The target is large ribosomal subunit protein bL21 from Syntrophobacter fumaroxidans.

Target sequence: MYAVLKSGGRQYEVRPGQVVKVEKLLGEVGDKVTLDQVLLFSDGTDIQVGQPVLANIAVQGQIVEQGRHRKIVIFKHKRRKDYRKKQGHRQHYTAVRVEEIVTLGQ

Starting binder, the first template: DYEQMLVQLFIQFFDQFDELKEMGMEKEMQELKEEFLNEFKEIRQEVEQLEDEQERQRLLKFIEQLDEAVRNAQ

A model of the two together, with the target as the first chain:
Amino acid sequence: MYAVLKSGGRQYEVRPGQVVKVEKLLGEVGDKVTLDQVLLFSDGTDIQVGQPVLANIAVQGQIVEQGRHRKIVIFKHKRRKDYRKKQGHRQHYTAVRVEEIVTLGQ
Amino acid sequence: DYEQMLVQLFIQFFDQFDELKEMGMEKEMQELKEEFLNEFKEIRQEVEQLEDEQERQRLLKFIEQLDEAVRNAQ
């Protein structure tokens, strides 16, 4: 069982029990969150693909960390080209523990 | 595992497609669609040769859904 969700313009494959780091979400550590931009869902047998979103599927989780991506000491200044990626490194992330993938319906 | 390969292709497609869209590169967006549709076609041909009928049908249905999602992307 897994889902592919879209959050903050990026896509993440997630499973129950997994912690996923997504683009910053509003909230504090301990808050429950529902991620409803589900693009794809598998129950282990059948797979559903959204057009573009599966409106009857949502991912429920809990915020476990609000942080920043950085192990930046490497690109101090001499490695500018090697860290070109670092332009997005100022981005904060929210770590969400995926608790359940829920189906809305019968 | 064909399922995971297809999932990764789906993720890669939309990641690149959305980036091209933000940059306004419409020609490259269409070229990307054609590129991934061709990859799906090749994988479909391999999946059609699987001996397990249930797995084959499951994956063919999945590929058809992915194909449609890529064709309809905007």

All structures and binding effects described here are computed, not measured.

## Mutant 1

Binder Asp18 forms a salt bridge with target Lys6, while binder Gln65 hydrogen-bonds to the backbone of target Ile47 and Val49. What is the predicted binding consequence of Asp18Glu + Gln65Val?

Decline. The mutant cannot be placed reliably on the target. Valine's side chain cannot hydrogen-bond, a plausible cause, though the longer glutamate may also contribute.

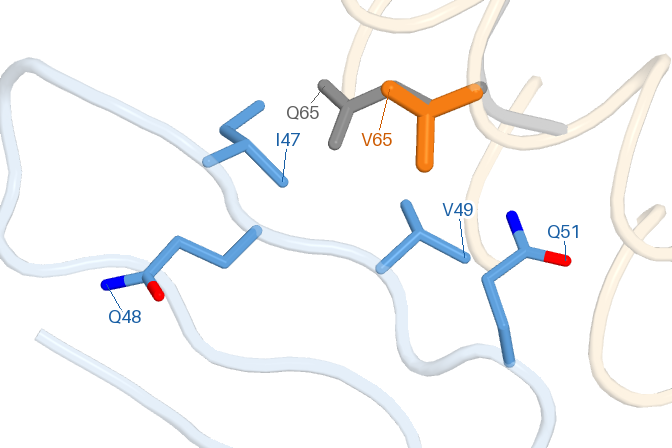
Gln65Val is overlaid on the template's pose, with the old side chain gray, the new one orange, and target Ile47, Gln48, Val49 and Gln51 blue. Dashes in these pictures mark polar contacts in a single prediction; a bond that most other predictions lack is treated as absent in the text.

## Mutant 2

Binder Glu68 rests against target Gln51. Does Glu68Gln damage binding?

It doesn't; predicted binding is stable, and the template stays. Gln68 only grazes Gln51, while binder Ala69 gains a backbone hydrogen bond to it. The negative charge seems dispensable.

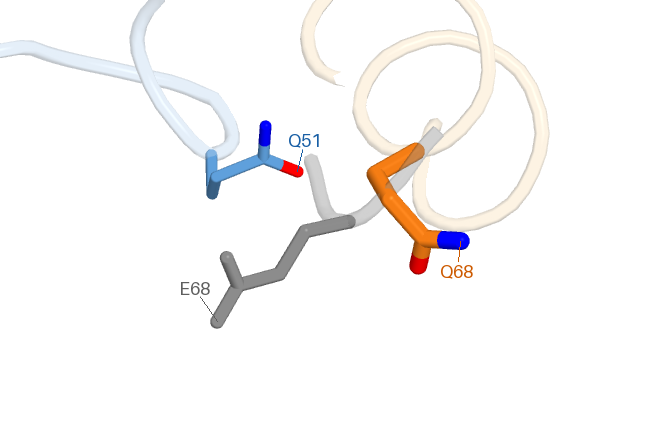
Glu68Gln is shown beside target Gln51.

## Mutant 3

Binder Glu3 hydrogen-bonds to target Tyr2 and lies against both Tyr2 and Ile47. What is Glu3Phe likely to do to binding?

It is predicted to diminish it greatly. No dependable pose emerges. Phenylalanine probably forfeits the hydrogen bond, and its ring may fit poorly.

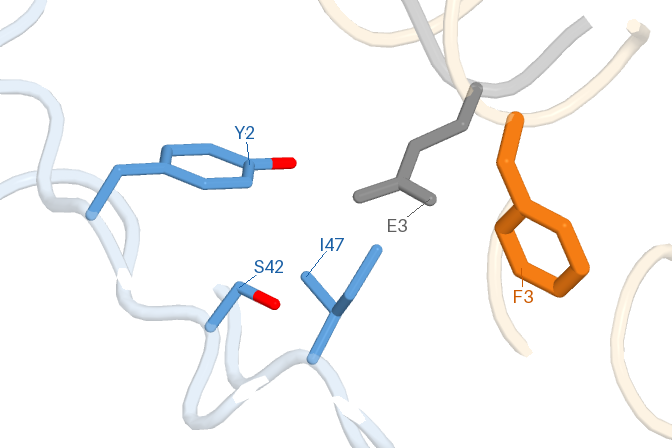
Glu3Phe appears with target Tyr2, Ser42 and Ile47.

## Mutant 4

Binder Gln4 hydrogen-bonds to target Glu13, and binder Asp15 makes a backbone hydrogen bond to target Gln11. Does Gln4Ala + Asp15His give the target a stronger partner?

No, an equivalent one is predicted, so the template stays. Ala4 has no lasting contact, suggesting that Gln4's bond matters little. His15 keeps the backbone bond, which presumably does not require aspartate.

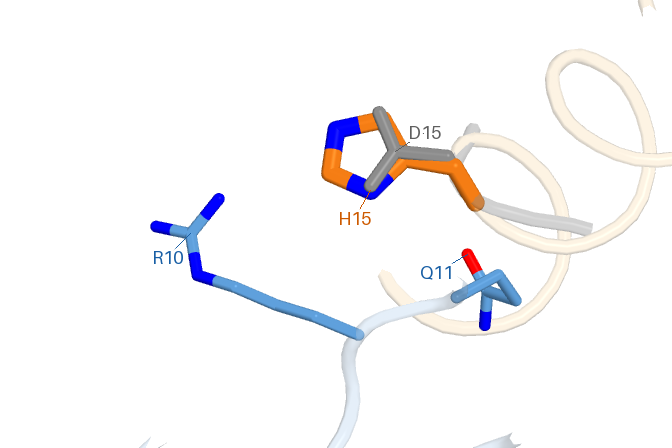
Asp15His is shown with target Arg10 and Gln11.

## Mutant 5

Binder Val7 touches target Tyr2, the hydrogen-bond partner of binder Glu3. After Glu3Asn + Val7Trp, does the binder attach better?

No, it is predicted to attach far less well. Its placement becomes uncertain. Asparagine may be too short to reach Tyr2, tryptophan too bulky, or both.

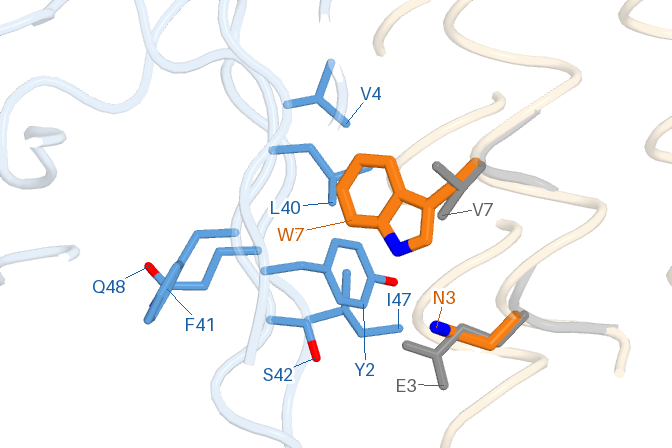
Glu3Asn + Val7Trp is overlaid on the template's pose near target Tyr2, Val4, Leu40 and Ile47.

## Mutant 6

Binder Phe10 nestles against target Leu39, Leu40 and Val49, while binder Arg58 brushes target Thr45 and Ile47. Would you expect Phe10Trp + Arg58Ala to help engagement?

No, it is predicted to hinder engagement severely. The new contacts are unresolved. Tryptophan may overfill this hydrophobic patch, although losing arginine could also matter.

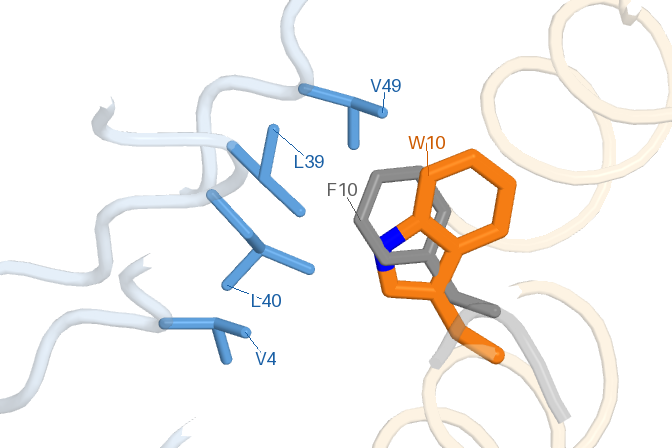
Phe10Trp appears with target Val4, Leu39, Leu40 and Val49.

## Mutant 7

Binder Gln4 hydrogen-bonds to target Glu13, and binder Gln65 to the target backbone at Ile47 and Val49. Which word describes the predicted effect of Gln4His + Gln65Ile on binding?

Decline. No trustworthy arrangement is found. Since position 4 tolerates alanine in mutant 4, losing the Gln65 amide is the likelier cause.

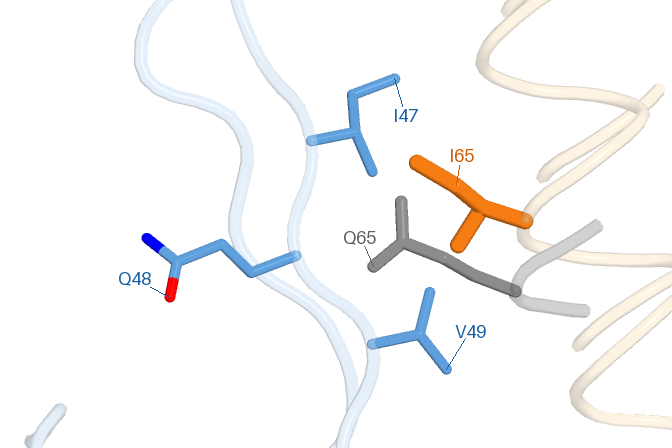
Gln65Ile is shown with target Ile47, Gln48 and Val49.

## Mutant 8

Binder Phe62 presses on target Leu40, Ile47 and Val49, and binder Glu68 on target Gln51. Does Phe62Trp + Glu68Gln damage binding?

It does; predicted binding suffers badly, leaving no reliable pose. Glu68Gln alone is neutral, which points to tryptophan, probably too large for this site.

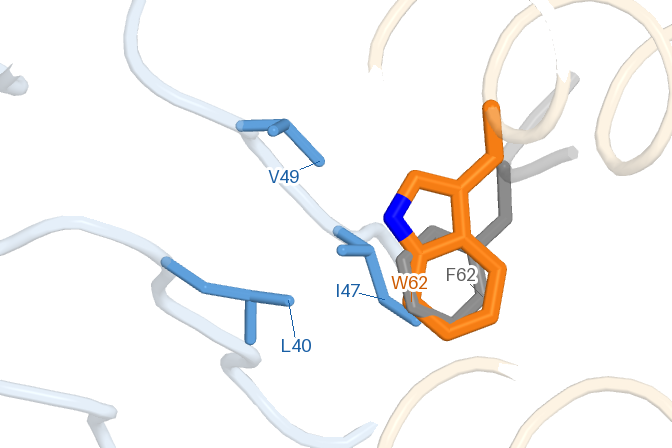
Phe62Trp appears with target Leu40, Ile47 and Val49.

## Mutant 9

Binder Val7 sits against target Tyr2. What is Val7Leu likely to do to binding?

It is predicted to diminish it. The binder's position becomes doubtful. Both residues are hydrophobic, so valine's compact shape probably matters.

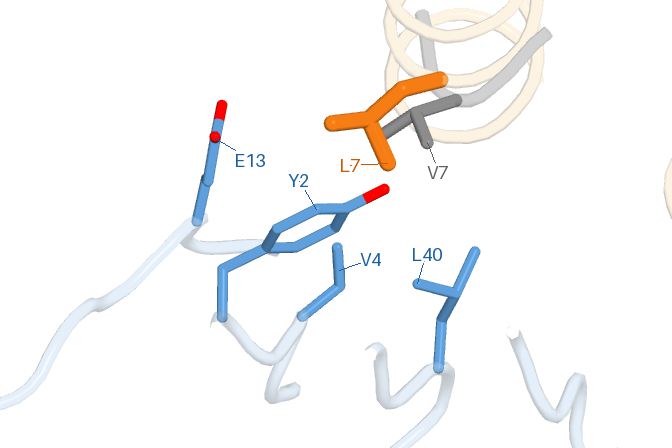
Val7Leu is shown with target Tyr2, Val4, Glu13 and Leu40.

## Mutant 10

Binder Glu3 contacts target Tyr2 and Ile47, while binder Glu68 meets target Gln51. Does Glu3Met + Glu68Ala make a stronger partner than the template?

No, a much weaker one is predicted, with no clear pose. Methionine cannot reproduce glutamate's hydrogen bond to Tyr2, a likely cause, though Ala68 may contribute.

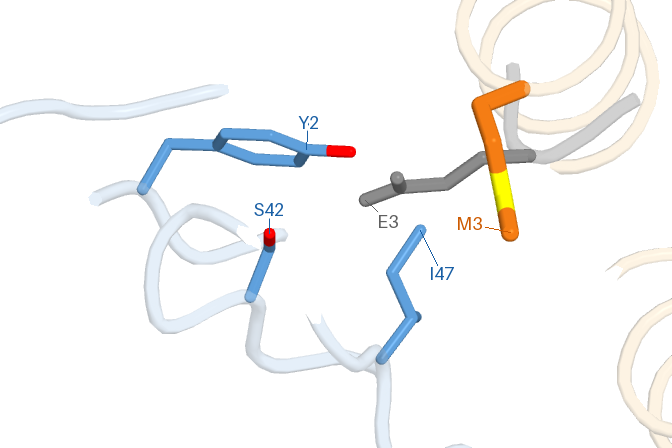
Glu3Met appears with target Tyr2, Ser42 and Ile47.

## Mutant 11

Binder Glu39 has no lasting target contact, and binder Glu68 leans on target Gln51. After Glu39Lys + Glu68Leu, does the binder attach better?

Yes, it is predicted to attach far better and becomes the template. Leu68 lies against Gln51, which gains backbone hydrogen bonds from binder Gln65 and Ala69. Leucine may seat this helix more snugly. Lys39 makes no steady contact, but its reversed charge could help indirectly.

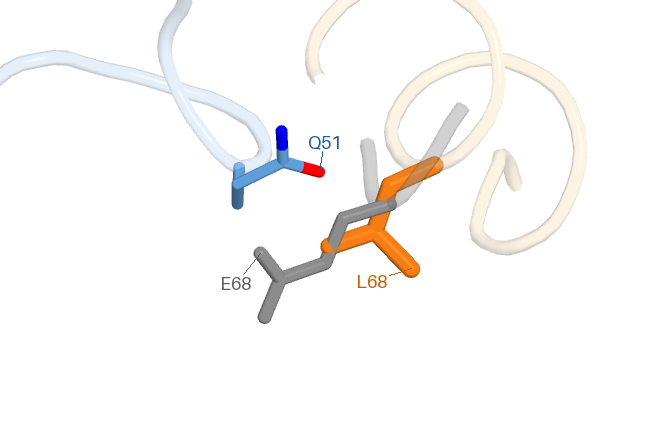
Glu68Leu is shown beside target Gln51.

## Mutant 12

Binder Gln65 now hydrogen-bonds with target Ile47, Val49 and Gln51, while binder Asn72 skims Gln51. Would you expect Gln65Thr + Asn72Tyr to help engagement?

No, modelled engagement falls sharply. Thr65 still touches Val49 but loses the hydrogen bonds, Tyr72 has no lasting contact, and binder Ala69 loses its bond to Gln51. Threonine is probably too short to replace glutamine.

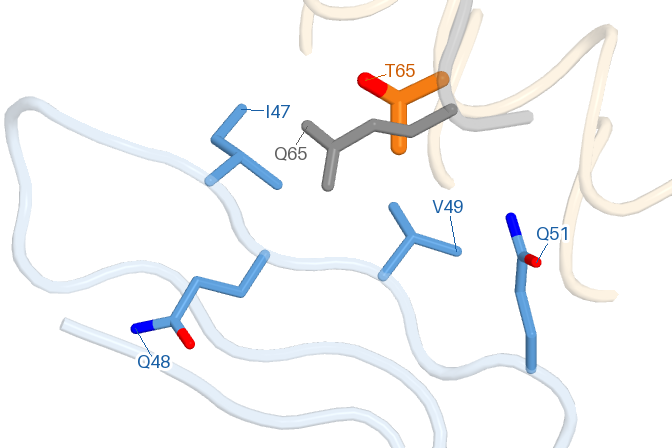
Gln65Thr appears with target Ile47, Gln48, Val49 and Gln51.

## Mutant 13

Binder Phe14 rests on target Gln11. What does Phe14Tyr bring to predicted binding?

Improvement. This mutant becomes the template. Tyr14 also rests on Gln11; its hydroxyl may suit that polar neighbor, but the contacts do not explain the gain.

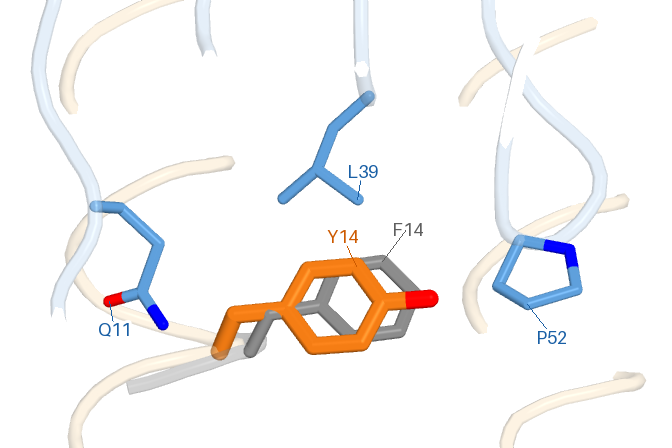
Phe14Tyr is shown with target Gln11, Leu39 and Pro52.

## Mutant 14

Binder Arg58 grazes target Thr45 and Ile47, while binder Gln65 hydrogen-bonds with target Ile47, Val49 and Gln51. Does Arg58Thr + Gln65Tyr damage binding?

It does; predicted binding suffers greatly. Thr58 brushes only Thr45. Tyr65 still touches Val49 and keeps the backbone bond to Gln51, but the bonds to Ile47 and Val49 vanish. Their loss is the likely cause, though Thr58 may share responsibility.

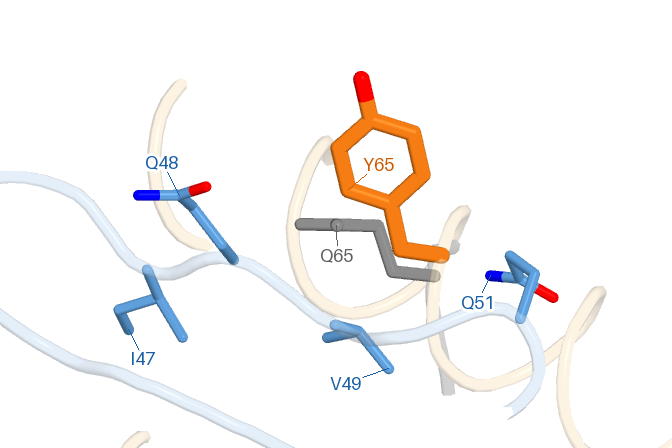
Gln65Tyr appears with target Ile47, Gln48, Val49 and Gln51.

## Mutant 15

Binder Asp1 has no stable target contact, while binder Phe10 meets target Leu39, Leu40 and Val49. What is Asp1Ser + Phe10Leu likely to do to binding?

It is predicted to enhance it, and both edits enter the template. Ser1 remains unengaged, Leu10 touches only Leu40, and binder Ile11 gains contact with target Gln11. The smaller leucine may let the helix settle better, although neither edit is tested alone.

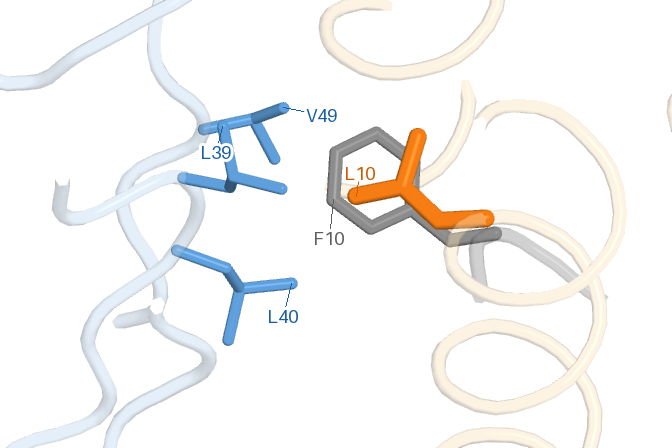
Phe10Leu is shown with target Leu39, Leu40 and Val49.

## Mutant 16

In this template, binder Gln4 has no persistent target contact. Does Gln4Arg give the target a stronger partner?

No, an equivalent one is predicted, and the template stays. Arg4 forms a salt bridge with target Glu13 but approaches the positive target Arg15. Binder Gln8 and Asp15 also lose their hydrogen bonds to target Glu13 and Gln11, respectively. These effects plausibly cancel.

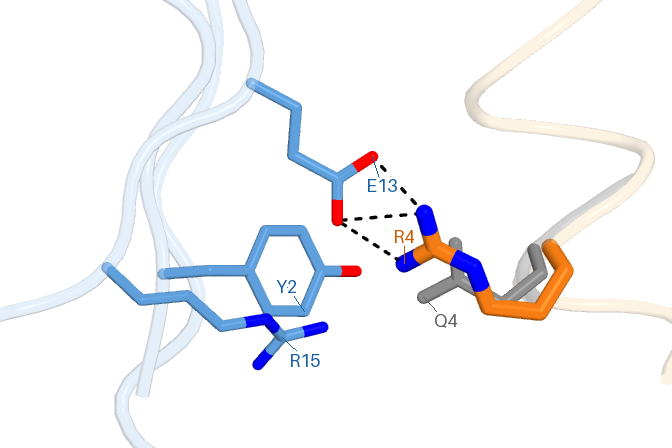
Gln4Arg appears with target Tyr2, Glu13 and Arg15.

## What the predictions favor

The best design is mutant 15, carrying Asp1Ser + Phe10Leu + Phe14Tyr + Glu39Lys + Glu68Leu. It has a confidently modelled interface and is predicted to bind far better than the starting binder.

Final sequence: SYEQMLVQLLIQFYDQFDELKEMGMEKEMQELKEEFLNKFKEIRQEVEQLEDEQERQRLLKFIEQLDLAVRNAQ

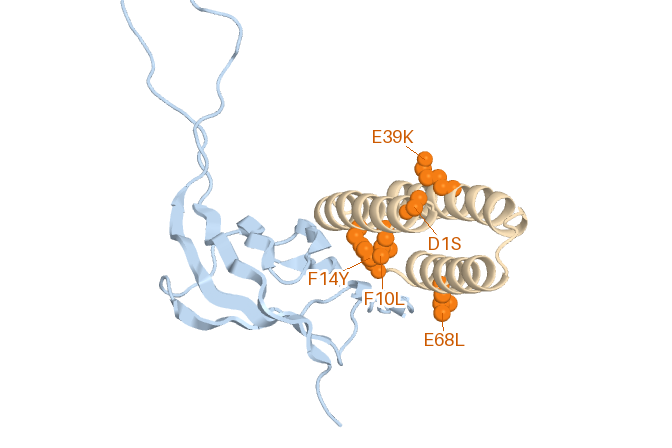
The final complex shows the target in pale blue and the binder in pale orange, with changed side chains as orange spheres.

On the binder's first helix, the predictions favor Glu3 hydrogen-bonding to target Tyr2, with compact Val7 alongside. They favor a moderately sized hydrophobic residue, Leu10, against target Leu40, and Tyr14 against target Gln11 and Leu39. Binder Gln8, Ile11 and Asp18 contact target Glu13, Val4 and Lys6, respectively, though their individual importance is untested.

On the third helix, they favor Phe62 over target Leu40, Ile47 and Val49, and the Gln65 amide reaching the target's strand backbone. Nonpolar Leu68 beside target Gln51 is favored when paired with binder Lys39.

The predictions discourage replacing binder Glu3 or Gln65, enlarging Val7, or putting tryptophan at position 10 or 62, although much of that evidence comes from paired edits.